The target is an IPT/TIG domain-containing protein from Deinococcaceae, with this sequence: MKRAIILLTLTATLAACAPTQTQTPMNVQVTPVLVQVSEATAPGGTVTVQGRHLGGPSTARIRLGATEDGRGGYLVPAANIVSWTDSKIVFTVPAGAPVGGGWLFIEVAGRQSTGLPYSVKSAQ
The starting binder is an antibody Fv, its heavy and light chains each numbered sequentially from the first residue: VH: EVQLVQSGAEVKKPGSSVKVSCKASGYTFTNYFINWVRQAPGQGLEWMGEIFPLYGLTFYAQKFQGRVTITADKSTSTAYMELSSLRSEDTAVYYCARAALLSEDGYAMDYWGQGTTVTVSS VL: DIQMTQSPSSLSASVGDRVTITCRISENRDYELAWYQQKPGKAPKLLIYAADKLADGVPSRFSGSGSGTDFTLTISSLQPEDFATYYCQHSYYSELTFGQGTKLEIK

Co-folded model of the target and the binder:
């Protein structure tokens, strides 16, 4: 009966904010914490993120190029996600990703993580 | 050298609260989680919760939700665990531990405090 | 709910023996499993992280293995200082859970 357990199949139909936890015990909203991200890469390069409470591959999105408060930027397509565990995410930078600085966030079942600075390098 | 030094032993009455401190040194305090683990006499280890001091973000074991409060003071590199509404079953040694993401897939508690004995008796 | 069973709960062995302690978890998924050693009156000490990685300063006679639901800690040649209680620990959806412990007594 855990909050994270009832995540199940969050599809596009559920993207609109449908948490499904019961009254007992109190629902605990856990903020994913991003601790470290690998060095800046060009589009197509591999990025590794480490943290806590990152959820699993069926429940989460990756946002790049955001502002420090987690707004804007762009979502990494699901096809670019190589692996995703509760503590580690590996993905590739999308081919058309804008070059430059920004902030990396993830979103787990509608909850946004802490952010990390992350830059996309120009292609050679 | 990484060190976690905890406050001294406490004797408490049922219904009161206890606050244990954990002073960290030898590393960048805000870069690592602090976990709290307790051990009742003759029993195993029981995880209570964690804090990431940089953001003050906590997560508590379900069993302790509502009774435990974990905090951190970045200016003194000190974490605190407060347990309220104490019962005799809360008699235990309370440990703080630094936790880190060790290598690719390892979240583990690599340095531990010496433990703080809390005795709850009437 | 996730069940975690550590076995045996206790054992006695002689110096030089090969000792194996197991930790079984009721669900198969990507776990971060760690092993800790605790001597009487002391704080636990990390031995193994990520199921099979040896922590700094831990003797090479200790090793970890396993994946999915079954994990083992092996001491290849038991030494007198290995008298202790051993705990496995995993993380699952934000909660850390310890096994109940295995007390190792040396004859």
């Amino acid at each position: 009966m855990k909050r994270a357990i009832i995540l199940l199949t969050l599809t596009a139909t559920l993207a609109a904010c449908a948490p499904t936890q019961t009254q007992t015990p109190m629902n605990v909203q856990v903020t994913p914490v991003l601790v470290q991200v690998s060095e800046a890469t060009a589009p197509g390069g591999t990025v590794t993120v480490q943290g806590r409470h990152l959820g699993g591959p069926s429940t989460a999105r990756i946002r790049l190029g955001a502002t420090e408060d987690g707004r804007g930027g762009y979502l990494v397509p699901a096809a670019n996600i190589v692996s995703w565990t509760d503590s580690k995410i590996v993905f590739t930078v999308p081919a058309g990703a804008p070059v430059g600085g920004g902030w990396l966030f993830i979103e787990v079942a509608g909850r946004q993580s802490t952010g990390l600075p992350y830059s996309v390098k120009s292609a050679q | 050298e990484v060190q976690l030094v905890q406050s001294g032993a406490e004797v408490k009455k049922p219904g009161s609260s206890v606050k244990v401190s954990c002073k960290a040194s030898g590393y960048t305090f805000t870069n690592y989680f602090i976990n709290w683990v307790r051990q009742a006499p003759g029993q195993g280890l029981e995880w209570m919760g964690e804090i990431f001091p940089l953001y003050g973000l906590t997560f508590y074991a379900q069993k302790f939700q509502g009774r435990v409060t974990i905090t951190a003071d970045k200016s003194t590199s000190t974490a605190y665990m407060e347990l309220s509404s104490l019962r005799s079953e809360d008699t235990a040694v309370y440990y703080c531990a630094r936790a880190a993401l060790l290598s690719e897939d390892g979240y583990a508690m690599d340095y531990w405090g010496q433990g703080t004995t809390v005795t709850v008796s009437s | 709910d996730i069940q975690m069973t550590q076995s045996p709960s206790s054992l006695s062995a002689s110096v030089g023996d090969r000792v194996t302690i197991t930790c079984r978890i009721s669900e198969n998924r990507d776990y971060e499993l760690a092993w800790y050693q605790q001597k009487p009156g002391k704080a636990p000490k990390l031995l193994i992280y990520a199921a099979d990685k040896l922590a700094d300063g831990v003797p090479s006679r200790f090793s970890g293995s396993g994946s999915g639901t079954d994990f083992t800690l092996t001491i290849s040649s038991l030494q007198p200082e290995d008298f202790a209680t051993y705990y496995c620990q995993h993380s699952y959806y934000s909660e850390l859970t310890f096994g109940q412990g295995t007390k190792l007594e040396i004859k």
Structures and outcomes here are computed, not measured: a calculation judged whether each change strengthens, weakens or preserves binding.

The first mutant combines four changes, heavy Y55R + heavy F59Y + heavy Y107M + light E95R. It is far less likely to bind than the parent, by the model, so the parent stays. In the parent, Tyr55 and Phe59 belong to heavy CDR-H2: Tyr55 packs against target Thr114, and Phe59 against target Val28, Val30 and His53. Heavy Tyr107, in CDR-H3, lies against target Arg52, while light Glu95 has no lasting contact. The mutant's placement on the target is too uncertain for its new contacts to be read. Replacing a neutral aromatic residue with charged arginine at heavy 55 may be part of the cost, but four simultaneous changes cannot be told apart.

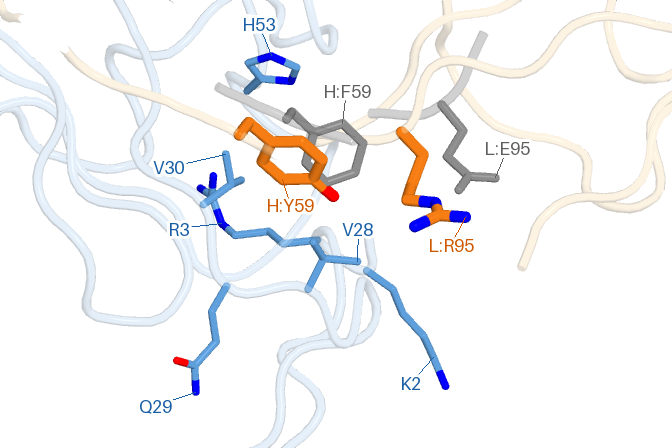
Close-up of heavy F59Y and light E95R near target Lys2, Arg3, Val28, Gln29, Val30 and His53, with the old side chain gray, the new one orange and the target's residues blue. In every panel, a dashed line is a polar contact in that particular model; the description keeps to bonds found in a majority of the models.

The next mutant carries heavy E50D + heavy F52G + heavy E104K + heavy D105Q. The calculation strongly disfavors it, and the parent is kept. Two of these residues sit in CDR-H2: Glu50 forms a salt bridge with target Arg52 and a hydrogen bond to target His53, and Phe52 packs on target Val33 and Val35. The other two are in CDR-H3, where Glu104 packs on target Lys88 and Asp105 only grazes it. Once again the model finds no reliable placement. Lysine at heavy 104 would bring a positive charge toward the positive Lys88, a plausible source of repulsion, although the other changes may matter as much.

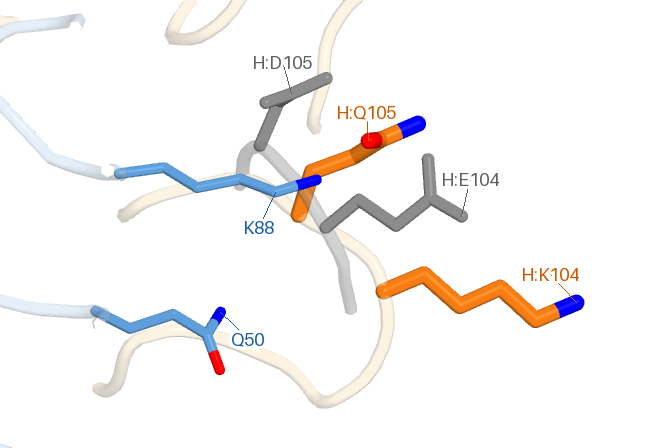
Close-up of heavy E104K and heavy D105Q near target Gln50 and Lys88, with the mutant laid onto the parent's pose.

Another group joins heavy Y55H + heavy F59Q + heavy L101Y + heavy Y107F. This mutant is much less likely to bind, by the model, and the parent does not change. Besides the contacts already described for positions 55, 59 and 107, the parent has Leu101 of CDR-H3 packed on target Val35, Gln50 and Gly51. None of the replacement contacts can be assigned with confidence. Polar glutamine is probably a poor substitute for Phe59 beside target Val28 and Val30, but the group does not show how much that change contributes.

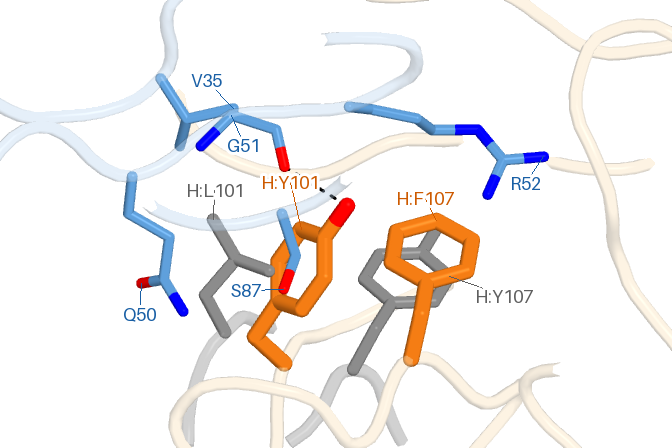
Close-up of heavy L101Y and heavy Y107F near target Val35, Gln50, Gly51, Arg52 and Ser87.

A smaller combination follows, heavy Y55N + heavy Y107L. It too is disfavored by a wide margin in the calculation, leaving the parent in place. Tyr55 starts on target Thr114 and Tyr107 on target Arg52; in the mutant, neither new side chain has a dependable position. Asparagine is smaller than tyrosine and has no ring, so it may give up packing at Thr114. Whether that or the leucine matters more remains open.

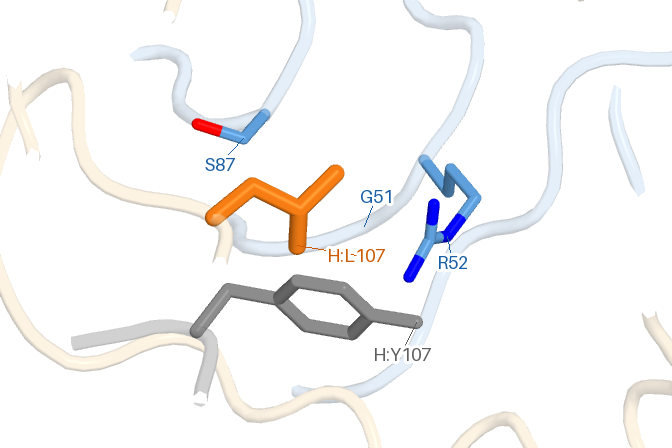
Close-up of heavy Y107L near target Gly51, Arg52 and Ser87.

The next mutant has a single change, light D30G, in CDR-L1. The model rates it about as likely to bind as the parent, which is retained. Asp30 makes no steady contact with the target, and neither does Gly30, though the binder's predicted pose moves somewhat. With no contact to lose at this position, a neutral result is unsurprising.

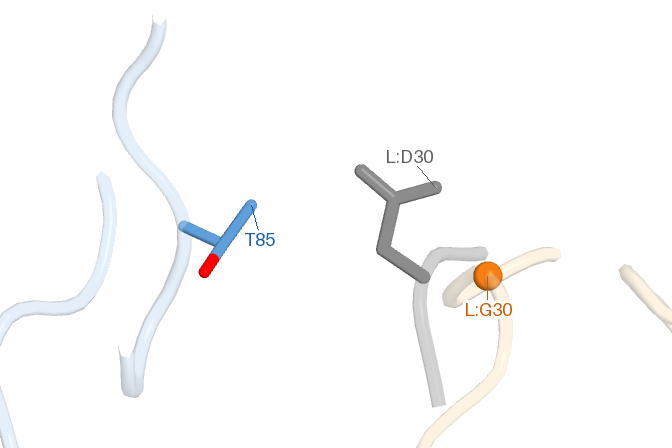
Close-up of light D30G near target Thr85.

Now one heavy-chain change meets three in the light chain: heavy Y55F + light E32D + light S94E + light E95L. The mutant is less likely to bind, by the model, and the parent remains. In the parent, light Glu32 of CDR-L1 hydrogen-bonds to target Ser87, and light Ser94 of CDR-L3 both packs on target His53 and hydrogen-bonds to it. Heavy Tyr55 contributes its packing on Thr114, and light Glu95 nothing lasting. The mutant's interface cannot be read reliably. Aspartate keeps the charge of Glu32 but is shorter, so it may not reach Ser87 as well; the other three changes could equally be involved.

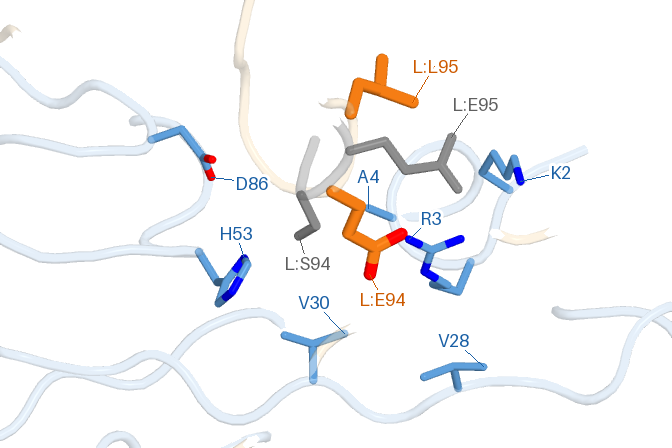
Close-up of light S94E and light E95L near target Lys2, Arg3, Ala4, Val28, Val30, His53 and Asp86, with the mutant laid onto the parent's pose.

Heavy L101E tests one position in CDR-H3 alone. The calculation disfavors it heavily, and the parent stands. Leu101 packs on target Val35, Gln50 and Gly51, whereas the model cannot place Glu101 with any assurance. A charged side chain is likely a poor match for a spot that includes hydrophobic Val35. Because nothing else changes, the predicted loss belongs to this substitution.

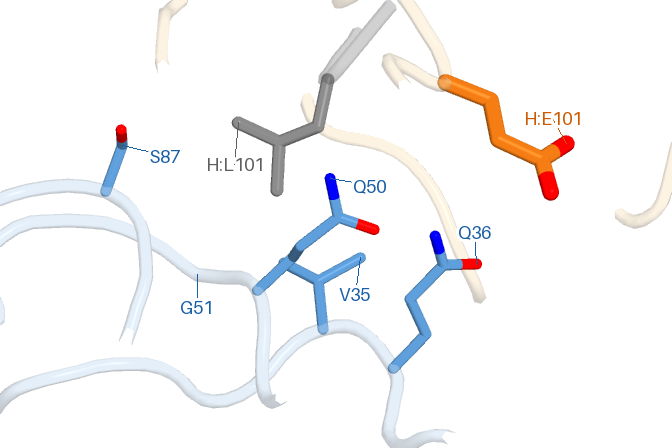
Close-up of heavy L101E near target Val35, Gln36, Gln50, Gly51 and Ser87.

Heavy F52W exchanges one aromatic residue for a larger one in CDR-H2. Its predicted likelihood of binding is nearly level with the parent's, so the parent is unchanged. Trp52 still packs on target Val33 and Val35, but the pose shifts around it. Heavy Gln62 now packs on target Val28, and light Glu32 packs on and hydrogen-bonds to target Thr85. In return, heavy Phe33 leaves target Val33, Tyr55 leaves Thr114 and Leu57 leaves Thr31. These gains and losses may roughly cancel.

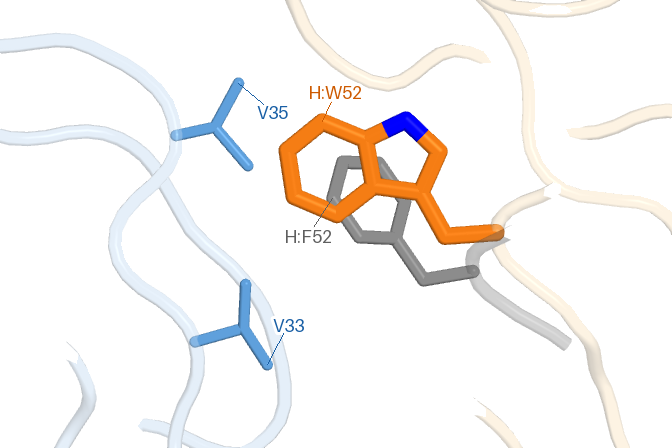
Close-up of heavy F52W near target Val33 and Val35.

Heavy F52Y + heavy D105A returns to the same CDR-H2 position and adds a change in CDR-H3. The mutant is more likely to bind, by the model, and becomes the new parent, carrying both changes forward. Tyr52 keeps the packing on target Val33 and Val35. Asp105 had merely brushed target Lys88; Ala105 packs on it. The pose also shifts, and the backbone of light Ser94 gains a hydrogen bond to target Asp86. Tyrosine's aromatic ring probably preserves the contact with the valines, but the pair does not reveal which change brings the improvement.

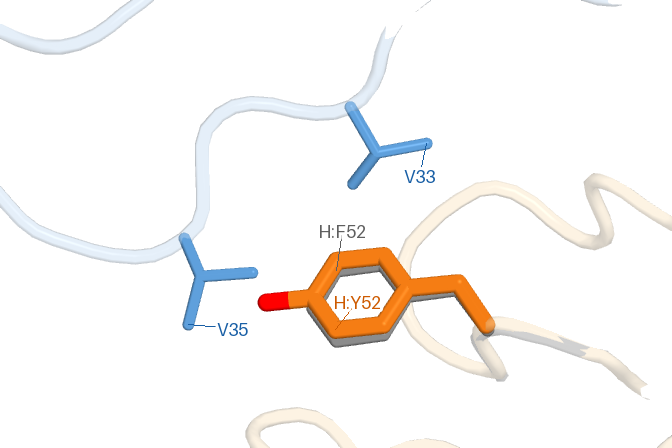
Close-up of heavy F52Y near target Val33 and Val35.

From this parent comes heavy F33A + heavy L102M + heavy A105S + light Y93L. It is far less likely to bind in the model's judgment, and none of its changes is kept. Heavy Phe33, in CDR-H1, packs on target Val33 and Arg52. In CDR-H3, Leu102 touches target Gln50 lightly, while Ala105 packs on Lys88. Light Tyr93 of CDR-L3 packs on target Gln23 and Pro25. No trustworthy set of contacts replaces these. Alanine removes the whole aromatic ring of Phe33, which may well cost packing, yet the loss cannot be assigned to that change alone.

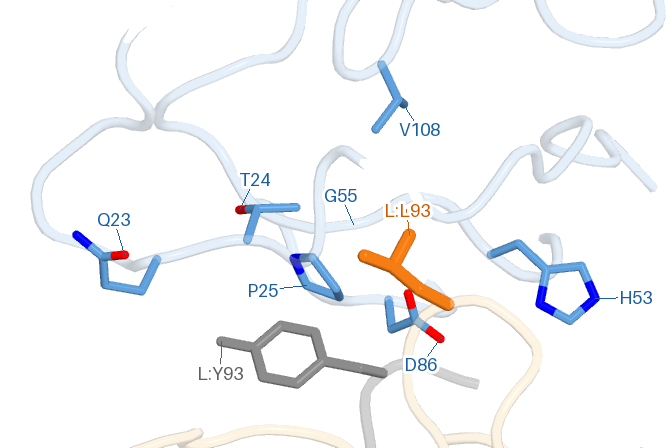
Close-up of light Y93L near target Gln23, Thr24, Pro25, His53, Gly55, Asp86 and Val108.

Next is heavy A105V + light S91A. The calculation sees little difference from the parent, which is kept. Val105 loses the packing on target Lys88, and Ala91, in CDR-L3, loses the hydrogen bond that Ser91 makes to target Arg52. The pose shifts, and the backbone bond from light Ser94 to target Asp86 disappears as well. On contacts alone a penalty might be expected, so the listed interactions do not explain the neutral result.

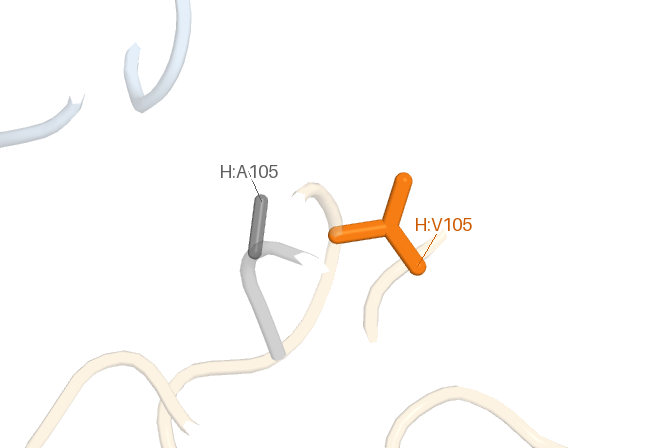
Close-up of heavy A105V, with the old binder laid onto the new pose and no target residue close enough to be drawn.

The following mutant brings together heavy I34M + heavy L57I + heavy A105D + light S94G. It is favored by the calculation and becomes the parent with all four changes, which restores aspartate at heavy 105. Heavy 34, in CDR-H1, has no steady target contact before or after. In CDR-H2, Leu57 packs on target Thr31, while Ile57 packs on Val33. Asp105 grazes target Ser87 and Lys88 where Ala105 had packed on Lys88. Light Ser94 had several hydrogen bonds, involving target Arg52, His53 and Asp86, and also packed on His53; Gly94 has one backbone hydrogen bond, to His53. As the pose shifts, heavy Tyr55 gains packing on target Val33, and Phe59 on Thr31 and Val33. Added hydrophobic contact around Val33 may help, but the four changes cannot be ranked.

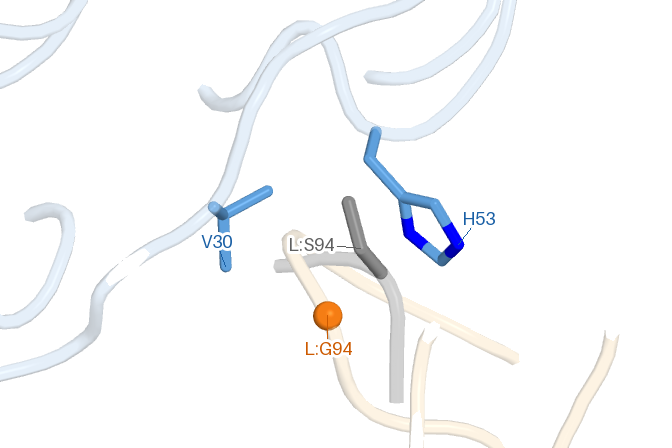
Close-up of light S94G near target Val30 and His53, with the old binder laid onto the new pose.

Heavy Y55E + heavy D105E + light N28D + light Y92I is the next combination. It is less likely to bind, by the model, and the parent stays. Glu55 keeps the contact with target Thr114 but loses the one with Val33. Glu105 brushes Ser87 and no longer Lys88, and Asp28, in CDR-L1, gives up a faint contact with target Gln21. Light Tyr92 of CDR-L3 has more to lose: it packs on target Gly55 and Asp86 and hydrogen-bonds to Thr24 and to the backbone of Gly56, whereas Ile92 has no steady contact. Elsewhere, heavy Phe59 loses Thr31, and light Tyr93 loses its packing on Val30 and its backbone bond to Asp86. Isoleucine's side chain cannot hydrogen-bond, which may contribute, though the result belongs to the group.

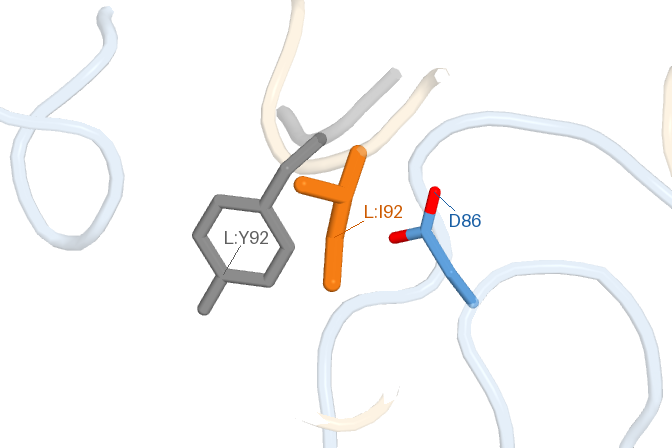
Close-up of light Y92I near target Asp86, with the old binder laid onto the new pose.

Heavy Y107T changes CDR-H3 by itself. The model gives it about the same chance of binding as the parent, which is retained. Tyr107 packs on target Arg52; Thr107 hydrogen-bonds to it instead, and heavy Glu50 gains packing on the same arginine. Three contacts vanish: heavy Tyr55 with target Val33, the backbone bond from heavy Ser103 to Gln50, and the hydrogen bond from light Ser91 to Arg52. The new polar contact may compensate for what is lost.

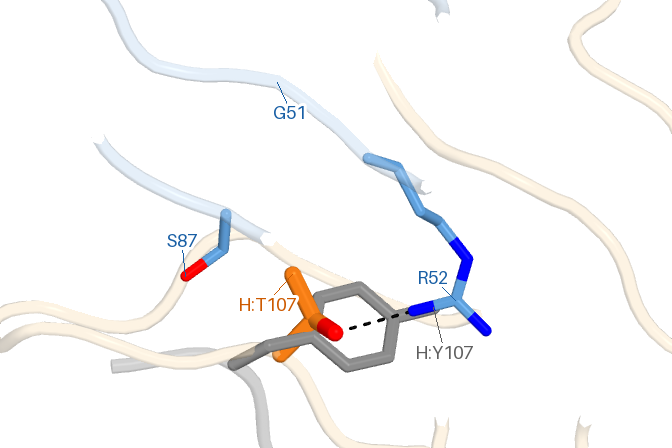
Close-up of heavy Y107T near target Gly51, Arg52 and Ser87.

Heavy Y107F tries another residue at that position. The calculation favors this mutant by a wide margin, and it becomes the new parent. Phe107 packs on target Gly51, Arg52 and Ser87, where Tyr107 packed on Arg52 only. The same three contacts vanish as with threonine, so the broader packing is the clearest difference. Phenylalanine keeps the ring without the polar hydroxyl, which may suit this packed spot better. The same change appeared earlier in a disfavored group of four, a reminder that a group's result does not condemn each member.

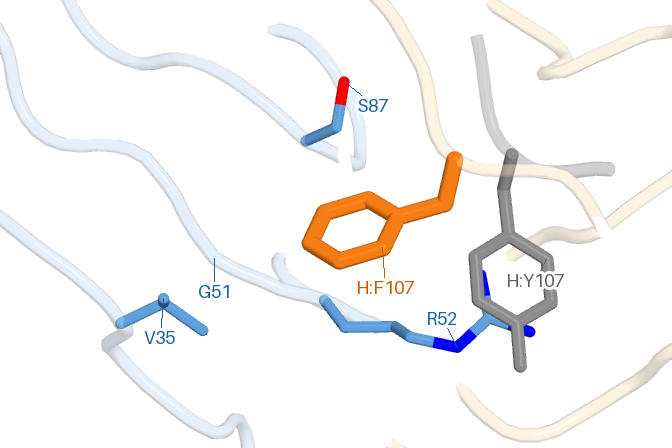
Close-up of heavy Y107F near target Val35, Gly51, Arg52 and Ser87.

Light G94R + light L96K places two positive residues in CDR-L3. The mutant is far less likely to bind, by the model, and the parent is kept. Gly94 has its backbone hydrogen bond to target His53, and Leu96 lightly touches target Arg52. The mutant's own contacts cannot be determined. Lysine near Arg52 may bring unfavorable like charges together, but the effect of each change is not separated.

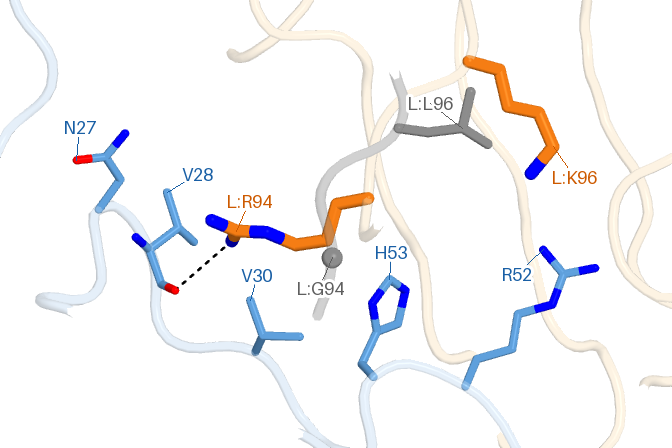
Close-up of light G94R and light L96K near target Asn27, Val28, Val30, Arg52 and His53.

Light G94S changes only position 94, returning it to the serine of the starting design. It is disfavored by the calculation, and the parent keeps its glycine. Ser94 merely skims target Val30 and His53, without the backbone bond to His53. The pose shifts, and light Tyr93 loses its packing on target Thr24 and its side chain's hydrogen bond to the backbone of Val108. Glycine's lack of a side chain may let the loop sit more favorably here.

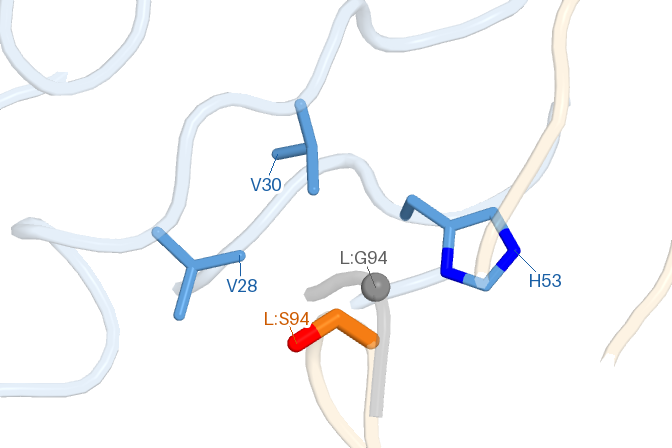
Close-up of light G94S near target Val28, Val30 and His53.

The overall best is therefore the mutant made by heavy Y107F. Relative to the start it carries heavy I34M + heavy F52Y + heavy L57I + heavy Y107F + light S94G, and it is predicted to be far more likely to bind: VH: EVQLVQSGAEVKKPGSSVKVSCKASGYTFTNYFMNWVRQAPGQGLEWMGEIYPLYGITFYAQKFQGRVTITADKSTSTAYMELSSLRSEDTAVYYCARAALLSEDGFAMDYWGQGTTVTVSS VL: DIQMTQSPSSLSASVGDRVTITCRISENRDYELAWYQQKPGKAPKLLIYAADKLADGVPSRFSGSGSGTDFTLTISSLQPEDFATYYCQHSYYGELTFGQGTKLEIK

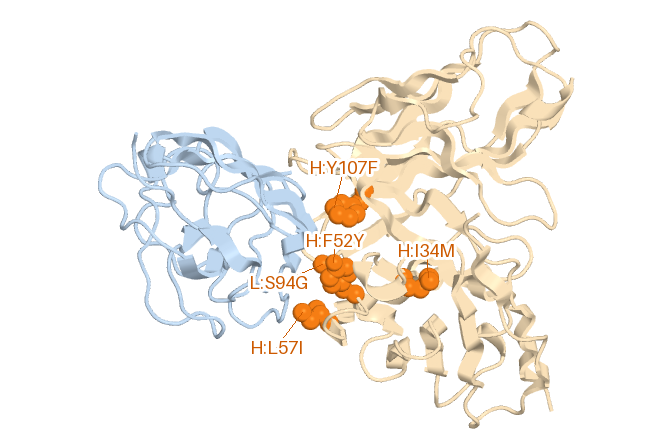
The whole final complex, target pale blue and binder pale orange, with the side chains that differ from the start as orange spheres.

What this target wants, as far as the predictions show, is a hydrophobic and aromatic heavy-chain surface flanked by well-placed polar contacts. The clearest lessons come from single changes. Heavy 107 favors phenylalanine, packed on target Gly51, Arg52 and Ser87; threonine there is merely equal to tyrosine. Heavy 101 favors leucine over glutamate beside target Gln50. Light 94 favors glycine over serine in the final setting, with its backbone bonded to target His53.

Heavy 52 calls for an aromatic residue against target Val33: tryptophan matches phenylalanine, and tyrosine sits in the best design, though it arrived with another change. Heavy Phe33, Ile57 and Phe59 extend this surface over target Val33 and its neighbors. Replacing Phe33 with alanine, or Phe59 with tyrosine or glutamine, occurs only in disfavored groups, so keeping them is prudent rather than proven. The same caution covers heavy Tyr55, on target Thr114.

Charge should complement the target. Heavy Glu50 pairs with target Arg52, and in the final model heavy Asp105 pairs with Lys88, although alanine and valine at 105 also appear in mutants that are not disfavored. Light Glu32 hydrogen-bonds to target Ser87 despite lying near the like-charged Asp86. Light Tyr92 and Tyr93 supply packing and, at 93, hydrogen bonds to Asp86 and Val108; their replacements were tested only in groups.

The predictions therefore favor avoiding a charge at heavy 101 and a side chain at light 94. They also advise caution with added positive charge near target Lys88 or Arg52, where the evidence comes from combined changes. Light 30 appears tolerant, since glycine there made little difference in the starting design.